# Antibody substitutions against a four helix bundle protein

Target, a four helix bundle protein from the FCB group: MTHKDLEVYKLSLDLVEEIYSLTKDFPSSENYGLTSQLRRAAVSLPSNIAEGSSRGSTKDFIRFLNIASGSLSEVETQLIIAERIGYVAFPDTLKNNINSIQKMLYRLKQALTKKIND

Starting antibody Fv (each chain numbered sequentially, with H: for heavy, L: for light and no prefix for the target): VH: QVQLQQSGPRLVRPSQTLSLTCAISGDSISNKKAGWSWIRQSPSRGLEWLGRTLRIGGWSNDYAVSVKSRITVNPDTSRNQFTLQLNSVTPEDTALYYCARSNPGLVGLGHELAYWGQGTLVTVSS VL: QSALTQPASVSGSPGQSITISCTGTSSDIEFTNFISWYQQHPDKAPKVLLYEVSKRPSGVSSRFSGSKSGNTASLTISGLQAEDQADYHCSSNTLFGGSVFGGGTKLTVL

All structures and binding effects here are model predictions, and experiments might show otherwise.

## Mutant 1

Q: Were the binder to carry H to F at position H:111, F to M at L:31 and G to E at L:97, how would it fare against the start?

A: Likely far worse. The original H:H111 hydrogen-bonds to E7, L:F31 rests against R107 and Q110, and L:G97 grazes E7. The mutant cannot be placed reliably, but losing that hydrogen bond while adding an acid near E7 may be costly. The start remains the current lead.

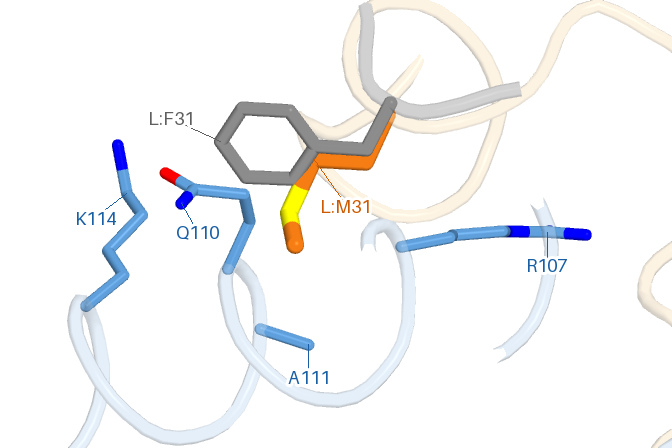
F to M at position L:31, overlaid on the earlier pose, with the old side chain gray, the new orange, and target R107, Q110, A111 and K114 blue. Here and below, any dashes link polar atoms that lie close in one sampled model; the text counts only contacts that most of the models share.

## Mutant 2

Q: Do L to D at position H:106 and F to I at L:96 compromise recognition?

A: Yes, predicted recognition suffers. H:L106 only skims T93, N96 and N97, whereas L:F96 lies against M1, D5 and L6. The new contacts are uncertain, though the smaller isoleucine may cover that patch less well.

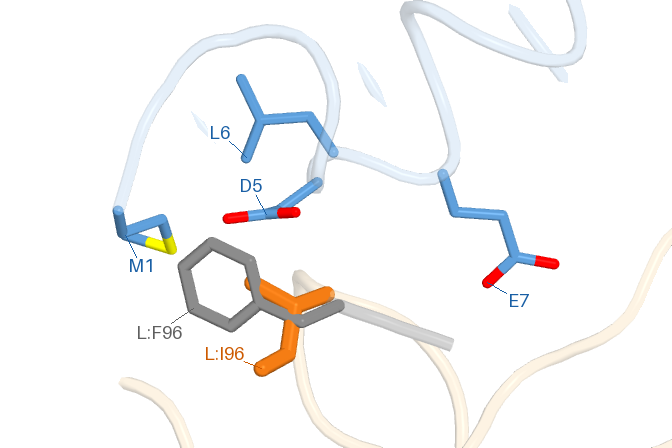
F to I at position L:96, beside target M1, D5, L6 and E7.

## Mutant 3

Q: Evaluate V to N at position H:107 with T to N at L:32: better binder, worse or equivalent?

A: A far better predicted binder, which becomes the current lead. L:N32 keeps threonine's packing against R107 and adds a hydrogen bond, an interaction that suits an amide facing arginine. H:N107 trades valine's packing on S100 for glancing contact with N96 and S100. Elsewhere, L:E52 gains a salt bridge to K103. The new polar contacts plausibly help, but neither substitution is tested alone.

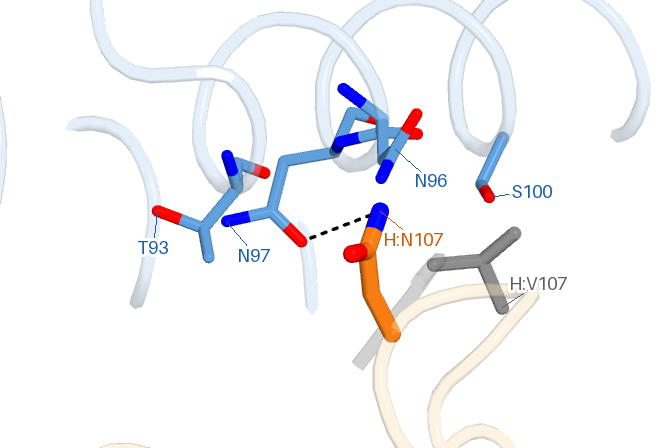
V to N at position H:107, beside target T93, N96, N97 and S100.

## Mutant 4

Q: With G to S at position H:105, L to D at L:95 and G to Q at L:97, how would the binder compare with the current lead?

A: Likely far worse. L:L95 packs against R107 and L108 and pairs its backbone with that of E7, while H:G105 brushes N96 and L:G97 brushes E7. No dependable pose emerges, but aspartate may be a poor replacement for leucine's nonpolar surface.

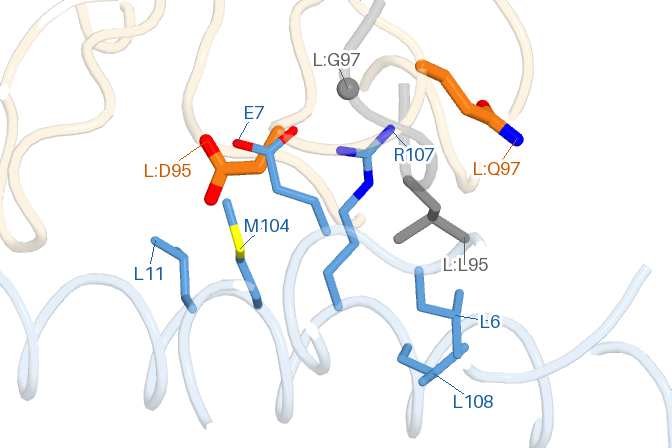
L to D at position L:95 and G to Q at L:97, overlaid on the earlier pose near target E7, R107 and L108.

## Mutant 5

Q: Is recognition compromised by N to V at position H:107, H to V at H:111 and G to S at L:97?

A: Yes, it is predicted to fall sharply. In the current lead, H:N107 only grazes N96 and S100, H:H111 grazes E7 and M104, and L:G97 grazes E7. With the mutant's placement uncertain, these faint contacts do not explain the loss.

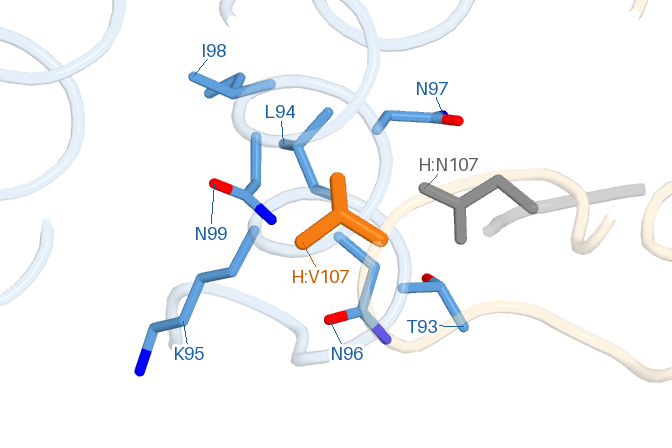
N to V at position H:107, overlaid on the earlier pose near target T93, N96 and N97.

## Mutant 6

Q: Do S to Q at position L:27 and N to D at L:33 make a better, worse or equivalent binder?

A: A far better one in the model, and both CDR-L1 substitutions carry forward. L:Q27 keeps serine's backbone hydrogen bond to R107, bonds further with that residue and reaches A111. Where L:N33 hardly met K103, L:D33 packs against it and forms a salt bridge. These gains apparently outweigh lost packing elsewhere on E7, R107 and K114.

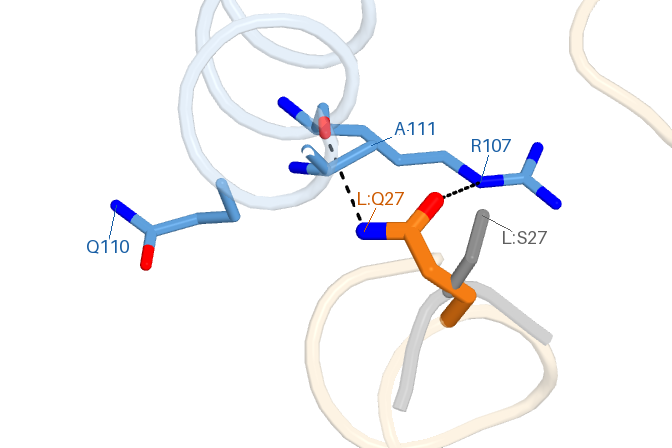
S to Q at position L:27, beside target R107, Q110 and A111.

## Mutant 7

Q: Were the current lead to carry D to N at position L:33 and F to R at L:96, how would it fare?

A: Likely far worse. L:33 loses the charge that pairs with K103, and L:96 loses the ring lying against M1, D5 and L6. Either could matter, and there is no trustworthy pose to separate them.

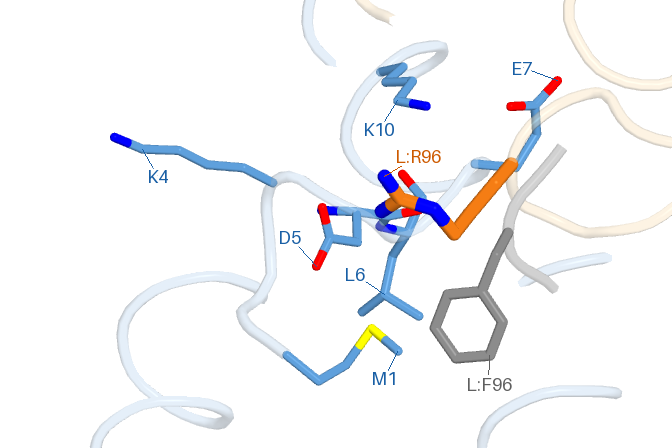
F to R at position L:96, overlaid on the earlier pose near target M1, D5 and L6.

## Mutant 8

Q: Do N to P at position H:107 and N to V at L:32 impair recognition?

A: Yes, a large loss is predicted. The new contacts are unresolved, but valine cannot reproduce the side-chain hydrogen bond from L:N32 to R107. H:N107 has no persistent contact in the current lead, so any harm from proline may come through the shape of CDR-H3.

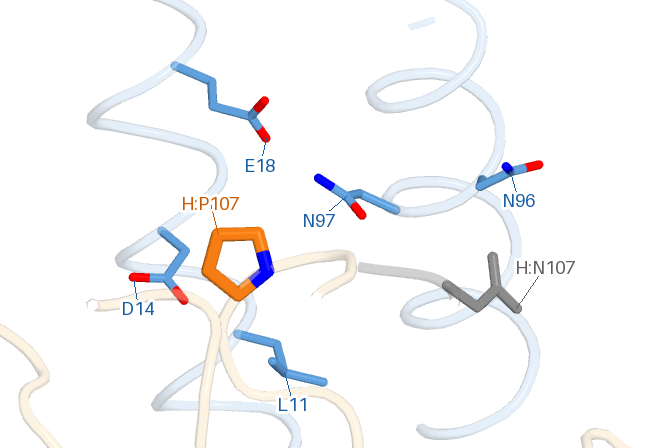
N to P at position H:107, overlaid on the earlier pose near target N96 and N97.

## Mutant 9

Q: Evaluate K to Y at position H:33, I to L at H:56 and Q to S at L:27: better, worse or equivalent?

A: A better predicted binder, and now the current lead. H:K33 had no stable partner, whereas H:Y33 packs against and hydrogen-bonds to D14 and N97, as a ring bearing a hydroxyl can. H:56 keeps K10 and shifts its packing from D14 to L11. Backbone hydrogen bonds appear from H:G57 to D14 and from H:L109 to N97. L:S27 retains only its backbone bond to R107, suggesting that glutamine's extra contacts are dispensable here.

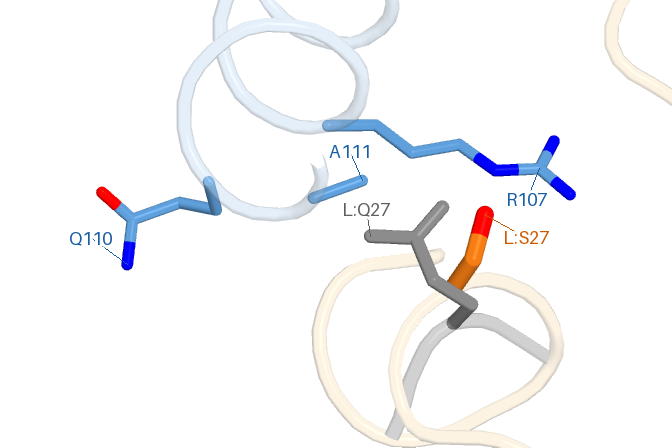
Q to S at position L:27, beside target R107, Q110 and A111.

## Mutant 10

Q: How would the current lead fare with G to R at position H:108 and T to R at L:94?

A: Likely far worse. H:G108 only skims T93 and N97, while H:R108 packs against L11, D14 and N97 and forms salt bridges with D14 and E18. However, H:Y33 loses its D14 packing and N97 hydrogen bond, and H:G57 loses its bond to D14. L:94 stays marginal. The bulky H:R108 may displace more than it contributes.

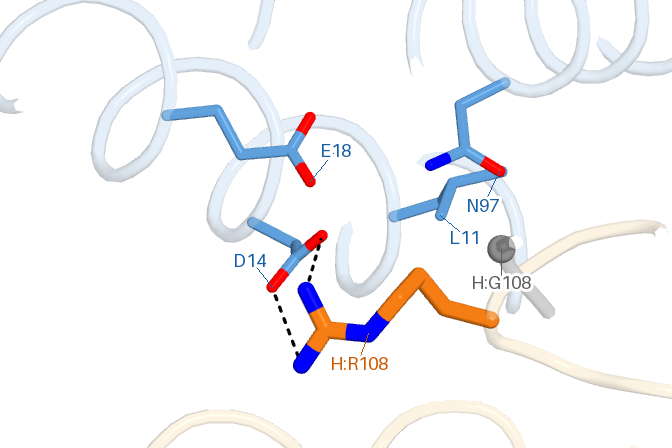
G to R at position H:108, with the old binder overlaid on the new pose near target L11, D14, E18 and N97.

## Mutant 11

Q: Does N to S at both positions L:32 and L:93 compromise recognition?

A: Yes, modelled recognition weakens. L:S93 preserves the hydrogen bonding to R107, but L:S32 keeps only the packing, perhaps because serine is too short there. L:D33 also loses its salt bridge to K103, which now sits near the similarly charged L:K55.

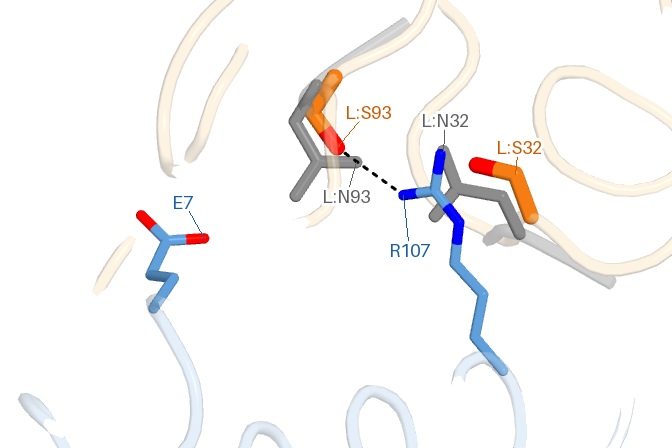
N to S at positions L:93 and L:32, beside target E7 and R107.

## Mutant 12

Q: Do L to M at position H:56 and N to L at H:61 make a better, worse or equivalent binder?

A: A worse one in the model. H:M56 adds E7 to leucine's packing partners, K10 and L11. H:61 loses its light touch on K10, and L:F34 no longer rests on M104. These mixed changes offer no clear cause.

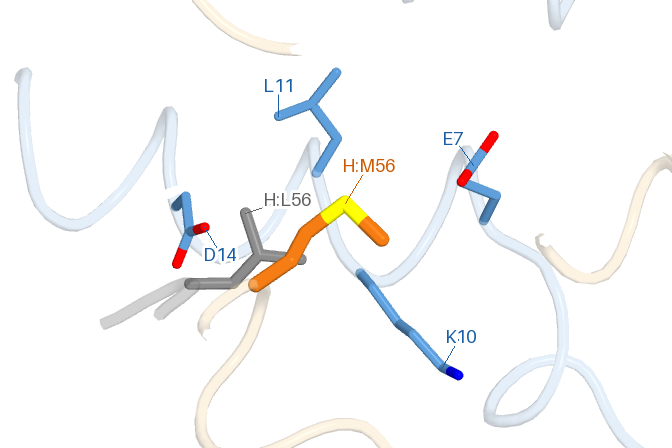
L to M at position H:56, beside target E7, K10, L11 and D14.

## Mutant 13

Q: Were the current lead to carry L to N at position H:109 and G to K at L:97, how would it fare?

A: Likely far worse. H:L109 lies against E7 and L11, and polar asparagine may suit L11 poorly. L:G97, at the edge of E7, may leave little room for a side chain. Both ideas are tentative without a reliable pose.

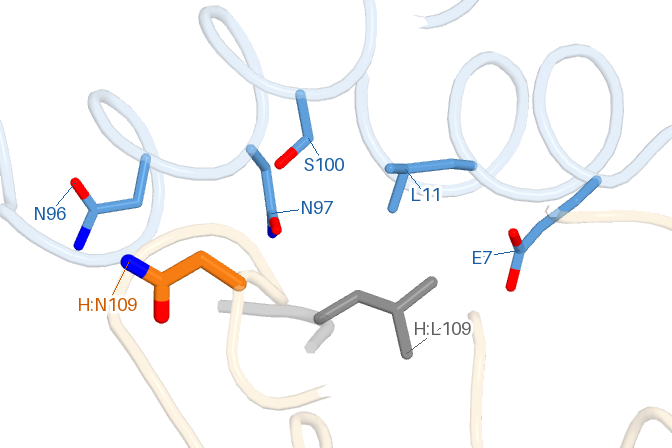
L to N at position H:109, overlaid on the earlier pose near target E7, L11 and N97.

## Mutant 14

Q: Is recognition compromised by R to S at position H:52, F to Q at L:31 and T to Y at L:94?

A: Yes, a steep drop is expected. The substitutions remove the charge pairing H:R52 with E7 and the L:F31 ring spanning R107, Q110, A111 and K114. Those losses seem likelier causes than replacing the peripheral L:T94, though the mutant's contacts are unknown.

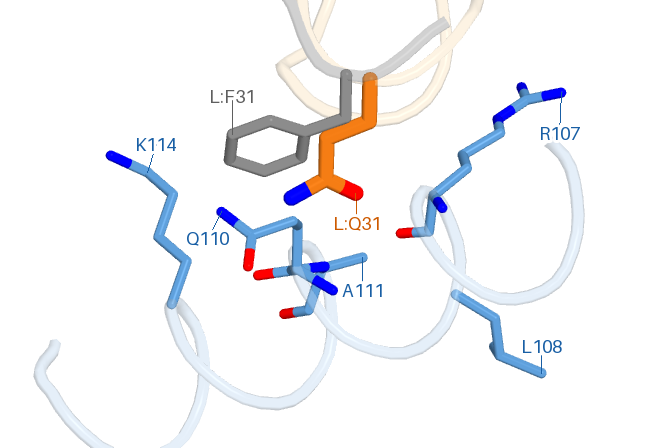
F to Q at position L:31, overlaid on the earlier pose near target R107, L108, Q110, A111 and K114.

## Mutant 15

Q: Evaluate H to N at position H:111, F to Q at L:31 and G to K at L:97: better, worse or equivalent?

A: A far worse predicted binder. It gives up the histidine that hydrogen-bonds to and packs against E7, the L:F31 ring and the glycine near E7. No convincing pose results, and the loss cannot be assigned to one substitution.

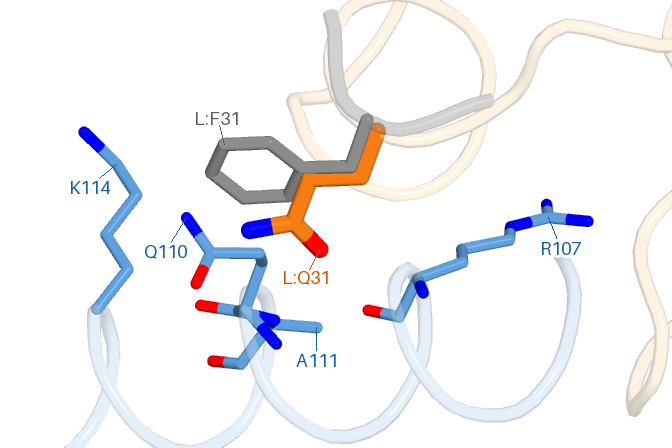
F to Q at position L:31, overlaid on the earlier pose near target R107, Q110, A111 and K114.

## What the predictions favor

The best design overall is mutant 9: VH: QVQLQQSGPRLVRPSQTLSLTCAISGDSISNKYAGWSWIRQSPSRGLEWLGRTLRLGGWSNDYAVSVKSRITVNPDTSRNQFTLQLNSVTPEDTALYYCARSNPGLNGLGHELAYWGQGTLVTVSS VL: QSALTQPASVSGSPGQSITISCTGTSSDIEFNDFISWYQQHPDKAPKVLLYEVSKRPSGVSSRFSGSKSGNTASLTISGLQAEDQADYHCSSNTLFGGSVFGGGTKLTVL

It differs from the start by H:Y33, H:L56, H:N107, L:N32 and L:D33, and is predicted to bind far better.

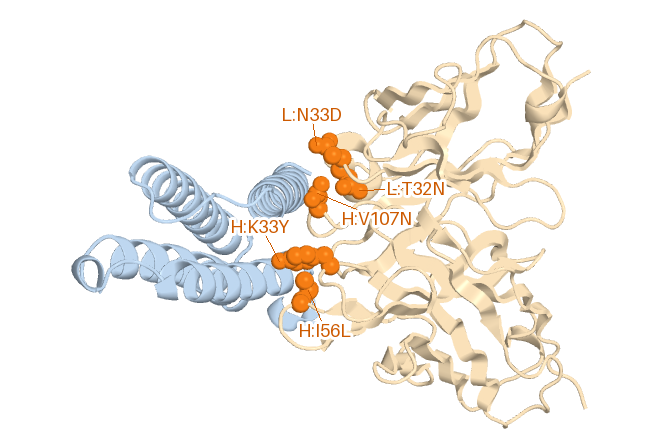
The final complex, with the target pale blue, the binder pale orange and side chains that differ from the start as orange spheres.

Along the target's basic stretch from K103 to K114, the predictions favor acids, amides and aromatic rings. L:D33 and L:E52 pair with K103, while L:D28, L:N32 and L:N93 engage R107. L:F31, L:F34 and L:L95 supply the surrounding packing.

Toward the target's N-terminus, they favor complementary polar partners: H:R52 and H:H111 for E7, H:D62 for K10, and H:K32 for D14 and E18. H:Y33 links D14 with N97, leucines at H:56 and H:109 cover L11, and L:F96 covers M1, D5 and L6.

The predictions disfavor replacing the rings at L:31, L:96 and H:111, making L:95 or H:109 polar, or giving up L:N32, L:D33, H:N107 or L:G97. Each warning rests on combined substitutions, so individual blame is uncertain. Bulky additions that disturb existing contacts also look best avoided, even when they bring new salt bridges.